A surface crowded with carboxylates is hard to grip, because each one that a binder covers must be compensated for the water it loses. The site on this DUF3052 domain-containing protein from Actinomycetes posed that problem, with aspartates and glutamates spread over its loops and an adjoining helix. The structures here were computed, and every verdict on binding is a prediction drawn from them, not a measurement.

Target: MAATAGPDAGSRFGFAPGQEIQEFGYDTDVDEAVRSAVSDVTGTDLVDEEYSDVVDGAIIWWRDDDGDESDLTDLLVDALDNLDDAGTIVVLTPKPGRGGHVGPAVVEDAARTAGLQPTGSVAAGADWNGLRLLARGRGR

Starting nanobody: QVQLQESGGGLVQPGGSLRLSCAASGTRLRWRRIGWYRQAPGKERELVASIRGVRRIEYAESVEGRFTISRDNVKNTLYLQMNSLKPEDTAMYYCRDFRYDSWGQGTQVTVSS

In silico complex, binder last:
Amino acid sequence: MAATAGPDAGSRFGFAPGQEIQEFGYDTDVDEAVRSAVSDVTGTDLVDEEYSDVVDGAIIWWRDDDGDESDLTDLLVDALDNLDDAGTIVVLTPKPGRGGHVGPAVVEDAARTAGLQPTGSVAAGADWNGLRLLARGRGR
Amino acid sequence: QVQLQESGGGLVQPGGSLRLSCAASGTRLRWRRIGWYRQAPGKERELVASIRGVRRIEYAESVEGRFTISRDNVKNTLYLQMNSLKPEDTAMYYCRDFRYDSWGQGTQVTVSS
């Protein structure tokens, strides 16, 4: 069943009003509409990599030239430092055929190594794939 | 708040070398796109080199092959190795985090002819 007639992209990532969402990996290739959809749902601006207080979620823009699976694992560990115990991370990777494409298995393996539970793909605009990761699968 | 501190500039003869440093606080350089800009007297600031992640490196055509950008993630420091310097490389050099529109004081590089 297609659920695209309901909440916008920010809600599809699992974000909600009042939440603080941390952003990693911003560059000129990001999908600005995806960023706006997140901020529109939460009512707050995205915080950057320097933010050191508790966040409810994170979005990560990841391309193959950002690093390998081990580097992505390290980023996920860093993102977990601030993440609420029930928080959600969405990893955004370029679609197949786009420069910088990263396969979902790489993201899933990095996530499991970092202690996150992959829960499925999410729509992330025309040029990016999203993979949702939940913190509550770690260490309980 | 991101804070960037440039250093390593100086006076050098044509053909010489310098290594610029940019120490960062308030951001983890490993995950950011960050780079060097320069501004010669009477000119606009121009991108010299930038880096994101492990492999995303760009150079201005005028410096490609002579300058090398690199990053030390442990020291949280960005570098610009400048070789085969020319008088036209004379400028104030700035490091910049691409997410923000703020600049440090820069470090002067002067290549005497």

Numbering runs sequentially along each chain and follows no antibody scheme. The nanobody initially set CDR1 against target D48, E49 and the helix around D74, CDR2 against target D27 and the R63–G67 loop, and CDR3 against target E23 and D48. All swaps were made in the binder, on the best design so far.

## Round 1: T27 and R30

T27->S altered a residue grazing target E50, while R30->Y removed salt bridges to target D71 and D74. The mutant was expected to bind less avidly than the starting design. It could not be placed reliably, perhaps for want of those bridges, and was dropped.

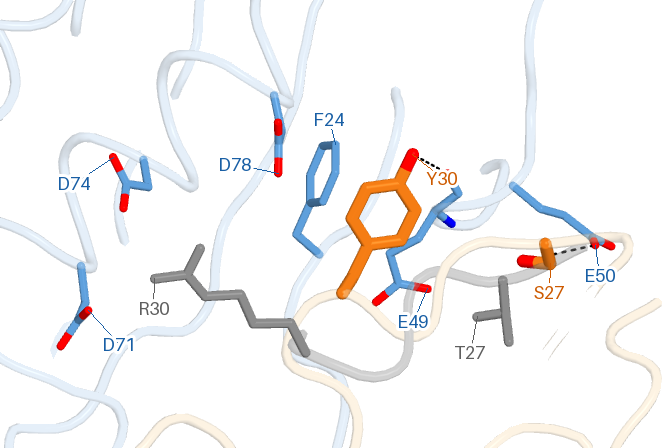
R30->Y and T27->S, with old side chains gray, new ones orange, and target residues, including E50, D71 and D74, blue. Each close-up shows one of several predicted models, with close polar atoms joined by dashes; a bond that most other predictions lack is treated as absent in the text.

## Round 2: R52 and Y100

R52->W replaced an arginine salt-bridged to target D27, D65 and D66, and Y100->R a tyrosine hydrogen-bonded to target D48. Predicted binding after these swaps was reduced. No dependable structure emerged to show which was responsible, and neither was kept.

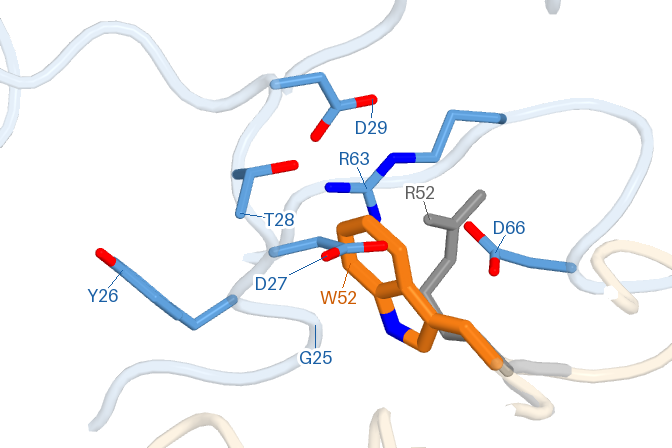
R52->W laid onto the earlier pose, near target D27, R63 and D66.

## Round 3: R32

R32->S shortened a side chain that formed salt bridges with target D48 and E49. Here the swap kept computed binding about steady. Serine only brushed target E49, while binder T27 gained a backbone hydrogen bond to target E50. The bridges seemed dispensable, though R32 stayed for now.

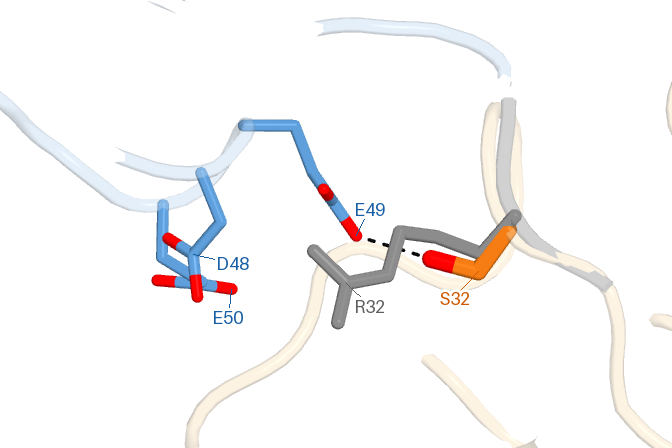
R32->S beside target D48, E49 and E50.

## Round 4: R56 and R99

R56->H changed a residue resting on target D65. R99->Y replaced an arginine that touched target D48 and paired with E23, close to the target's positive R35. The mutant was predicted to bind more avidly, and became the best design so far. H56 added backbone and side-chain hydrogen bonds to target D65, and Y99 lay against target Y26 and D48. These contacts, or relief from charge repulsion, may have helped.

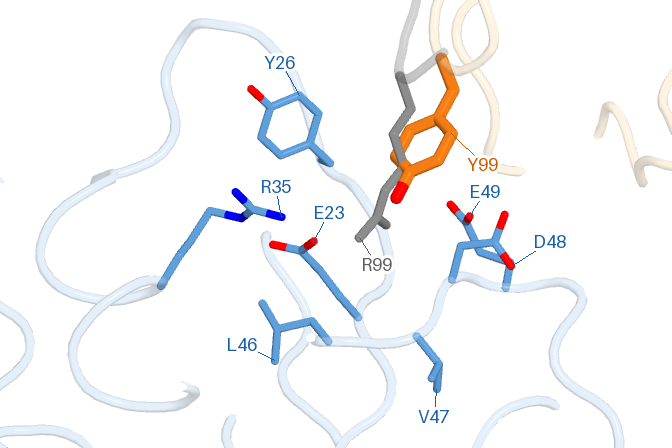
R99->Y among target E23, Y26, R35 and D48.

## Round 5: R52

R52->Y, alone, removed the arginine bridging target D27, D65 and D66. Modelled binding was greatly reduced, and arginine stayed. The variant found no convincing pose, plausibly because a neutral ring cannot offset clustered negative charges.

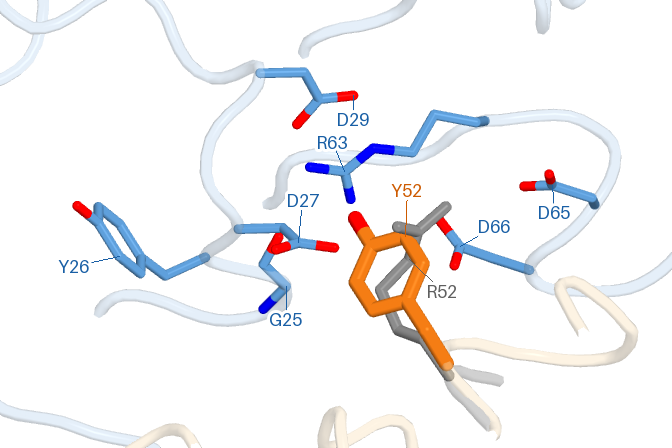
R52->Y laid onto the earlier pose, near target D27, D65 and D66.

## Round 6: R52

R52->E reversed the charge facing the same aspartates and the nearby target R63. Here the swap lowered predicted binding sharply and was rejected. No reliable pose resulted, and repulsion from the aspartates probably outweighed any attraction to R63.

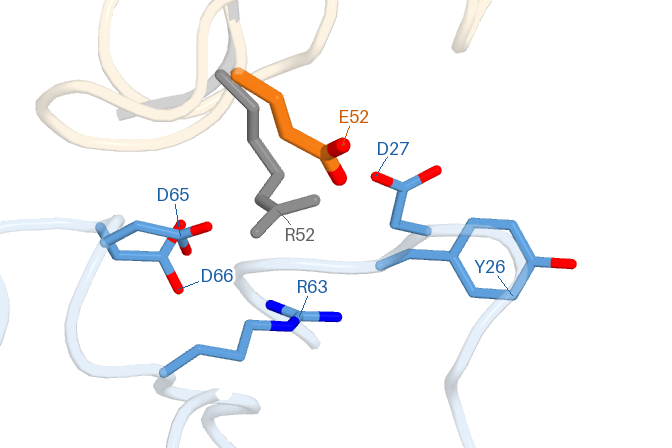
R52->E laid onto the earlier pose, near target D27, R63, D65 and D66.

## Round 7: R52 and R55

R52->I put a hydrocarbon at the aspartate cluster, and R55->H replaced a residue hydrogen-bonded to the backbone of target D64, D65 and G67. The mutant was expected to bind far less avidly and was discarded. Its placement was uncertain, but losing R52 could have been explanation enough.

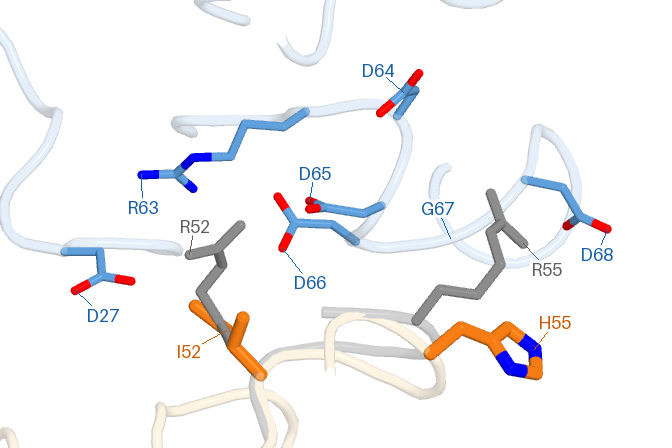
R52->I and R55->H laid onto the earlier pose, by target D27 and D64–G67.

## Round 8: R28 and R55

R28->K changed a residue touching target E50 and salt-bridged to D78, while R55->N shortened the side chain along target D64–G67. Predicted binding was essentially unchanged, so both arginines remained. K28 preserved the bridge, and N55 the backbone hydrogen bond to target D65. The lost contacts with target E50, D64 and G67 apparently mattered little.

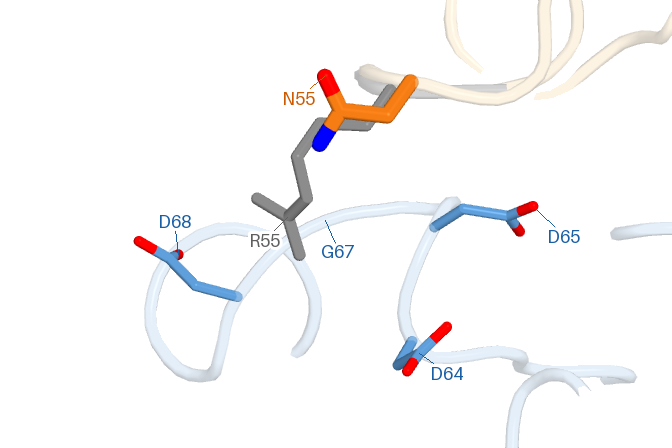
R55->N beside target D64, D65 and G67.

## Round 9: T27 and G53

T27->N and G53->R altered residues that lightly touched target E50 and D66, respectively. Here the pair lowered computed binding greatly and was dropped. No trustworthy pose was found; glycine may have allowed a tight fit or backbone shape that arginine could not.

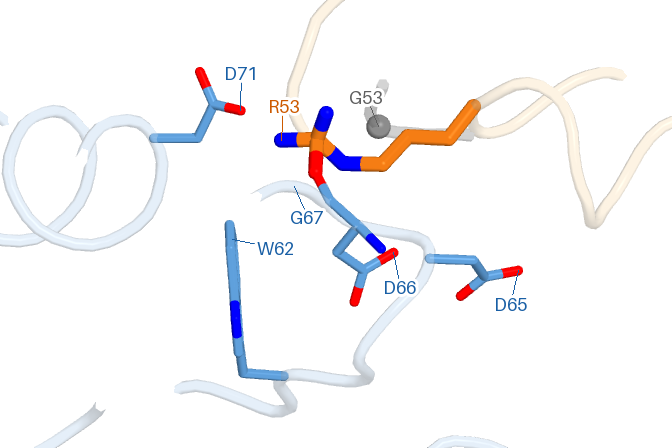
G53->R near target W62, D66 and D71.

## Round 10: G53 and Y100

G53->R, beside target D66, now came with Y100->R, which replaced a hydrogen-bond partner of target D48. The mutant was predicted to bind far less avidly and was set aside. Its contacts could not be established, but added positive charge was evidently no guarantee, even on this acidic surface.

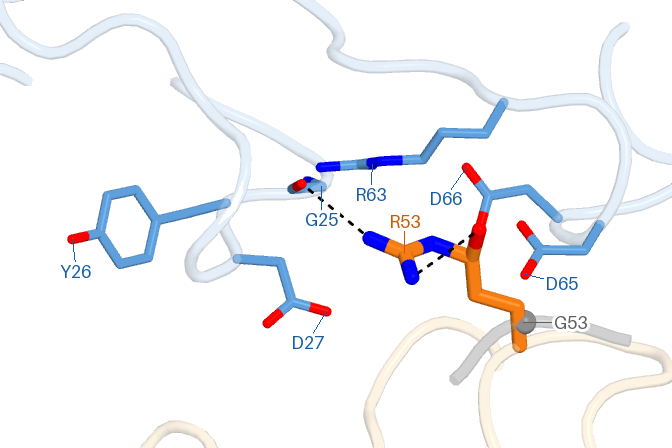
G53->R near target D27, R63, D65 and D66.

## Round 11: R32 and F98

R32->Q gave up salt bridges to target D48 and E49, and F98->Y added a hydroxyl to a ring without lasting target contact. Predicted binding improved, and both swaps were kept.

Q32 nestled against target G25, Y26 and E49, with a backbone hydrogen bond to E49, and Y98 met target Y26 and T28. Binder W31 and R33 gained backbone hydrogen bonds to target E49 and Y26, respectively. Binder R30 traded target D74 for D78, while binder R28 lost its D78 bridge and E50 hydrogen bond. A closer fit of CDR1 may explain the gain, but neither swap could be credited alone.

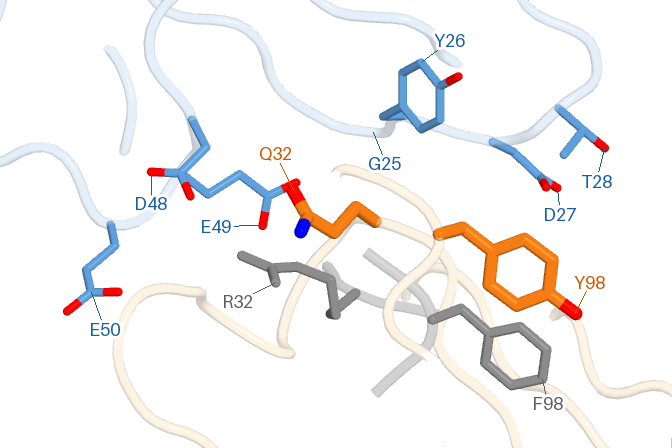
R32->Q and F98->Y among target G25, Y26, T28 and E49.

## Round 12: R28 and Y100

R28->Q changed a residue lying against target E49 and E50, and Y100->H one hydrogen-bonded to target D48. Here the pair raised modelled binding and was carried forward. Q28 added a hydrogen bond to E50, while H100 preserved tyrosine's contacts. Which swap helped remained unclear.

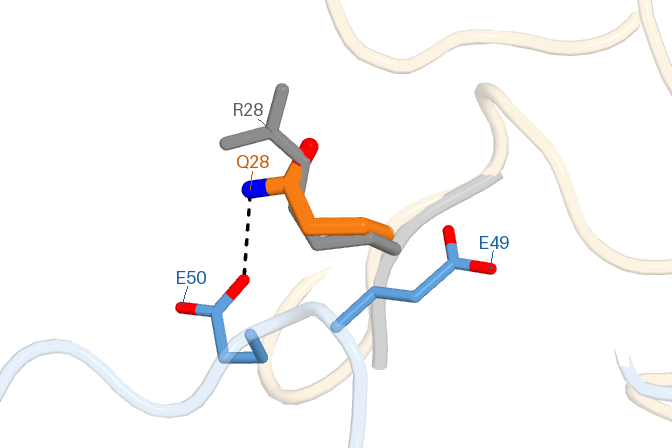
R28->Q beside target E49 and E50.

## Round 13: R33 and R55

R33->Y replaced a residue salt-bridged to target D27 and backbone-bonded to target Y26. R55->K replaced one hydrogen-bonded to the backbone of target D64 and G67. The mutant was expected to bind far less avidly and was rejected. It had no settled pose, possibly because D27 had lost a positive partner.

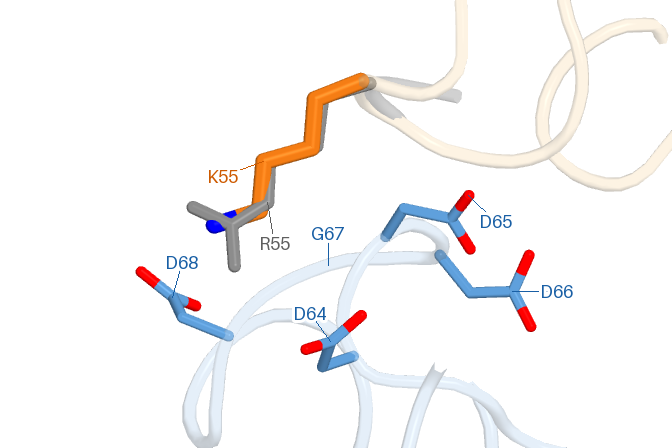
R55->K along target D64–D68.

## Round 14: Q28

Q28->S trimmed a side chain that touched target E49 and hydrogen-bonded to E50. Computed binding improved, making this the best design so far. Serine retained only the E49 contact, so the contacts did not explain the gain, though the E50 bond appeared unnecessary.

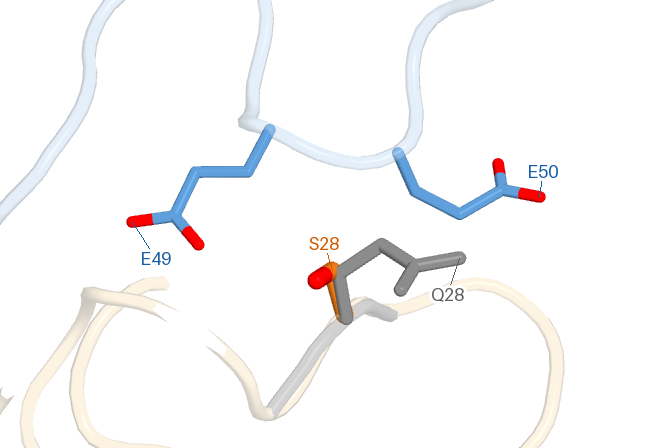
Q28->S beside target E49 and E50.

## Round 15: G26 and R52

G26->Y enlarged a residue skimming target D48 and E50, and R52->M removed the bridges to target D27, D65 and D66. Here the swaps lowered predicted binding steeply and were discarded. No credible pose emerged. Methionine's flexible chain probably could not replace arginine's charge, although the new tyrosine may also have interfered.

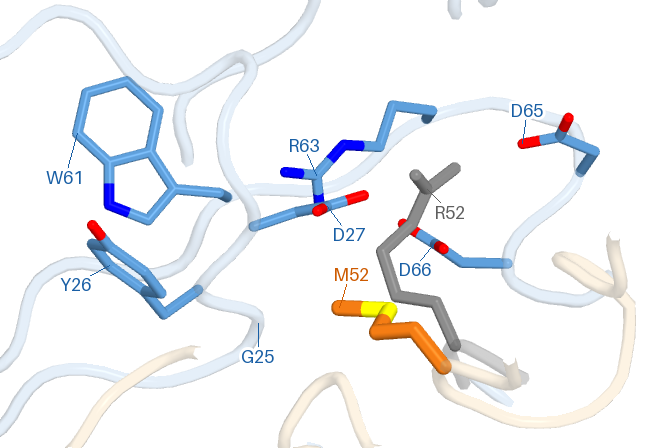
R52->M laid onto the earlier pose, near target D27, D65 and D66.

## Round 16: T27 and R55

T27->R lengthened a residue in faint contact with target D48 and E50, and R55->Y replaced one hydrogen-bonded to the backbone of target D64, D66 and G67. The mutant was predicted to bind less avidly and was not kept.

R27 reached target E50, the Y51 backbone and D81, forming a salt bridge with the last. Y55 exchanged arginine's hydrogen bonds for a backbone bond to target D65. Meanwhile binder S28, R30 and Y98 lost contacts with target E49, D78 and Y26, respectively, which may have outweighed the gains.

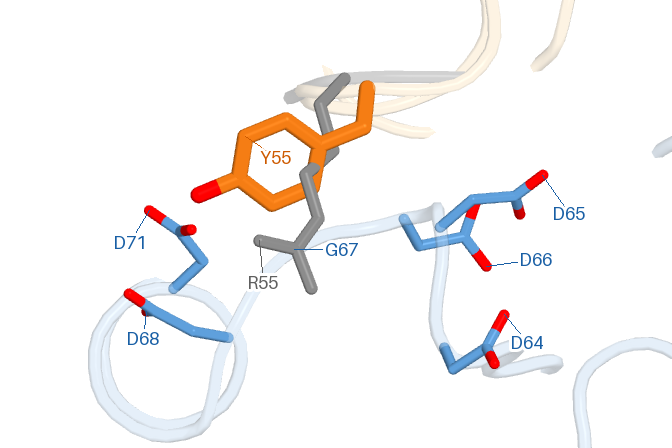
R55->Y along target D64–D68.

## Round 17: R30 and G53

R30->E reversed a charge paired with target D78, and G53->P constrained the backbone just touching target D66. Modelled binding was greatly reduced, and neither swap was retained. With no reliable structure, charge repulsion and loop distortion both remained plausible causes.

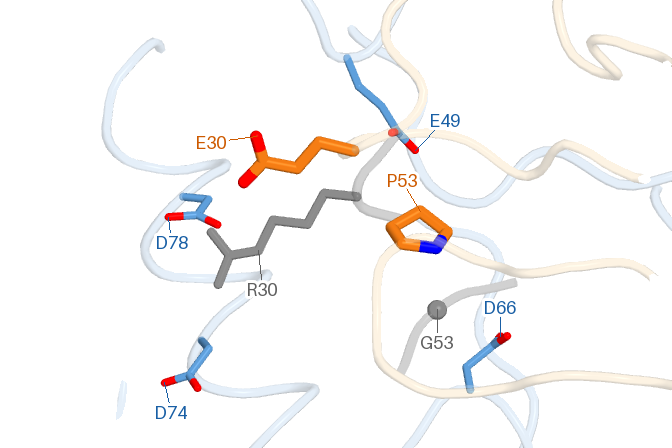
R30->E and G53->P near target D66, D74 and D78.

## The final design

The best design overall carried R28->S, R32->Q, R56->H, F98->Y, R99->Y and Y100->H. It was predicted to bind far better than the start, through a confidently modelled interface.

Final nanobody: QVQLQESGGGLVQPGGSLRLSCAASGTSLRWQRIGWYRQAPGKERELVASIRGVRHIEYAESVEGRFTISRDNVKNTLYLQMNSLKPEDTAMYYCRDYYHDSWGQGTQVTVSS

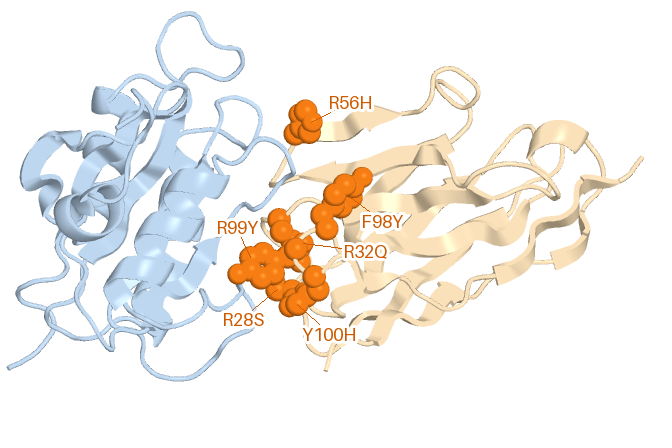
The final complex, with the target pale blue, the binder pale orange, and side chains differing from the start as orange spheres.

The predictions favored positive charge at particular places, since the design improved while shedding arginines. The clearest case was binder R52, facing target D27, D65 and D66. Binder R33 at target D27 and binder R30 at target D78 also seemed valuable, though they were changed only in paired swaps. Binder W31, against target W62, D74 and L75, was never varied.

Elsewhere the predictions favored neutral, polar binder residues: serine at 28 and glutamine at 32 beside target E49, tyrosines at 98 and 99 against target Y26, and histidines at 56 and 100 to hydrogen-bond with target D65 and D48. They argued against replacing R52 and, less conclusively, against removing the positive charge at binder position 30 or 33, or putting anything bulky or rigid in place of G53.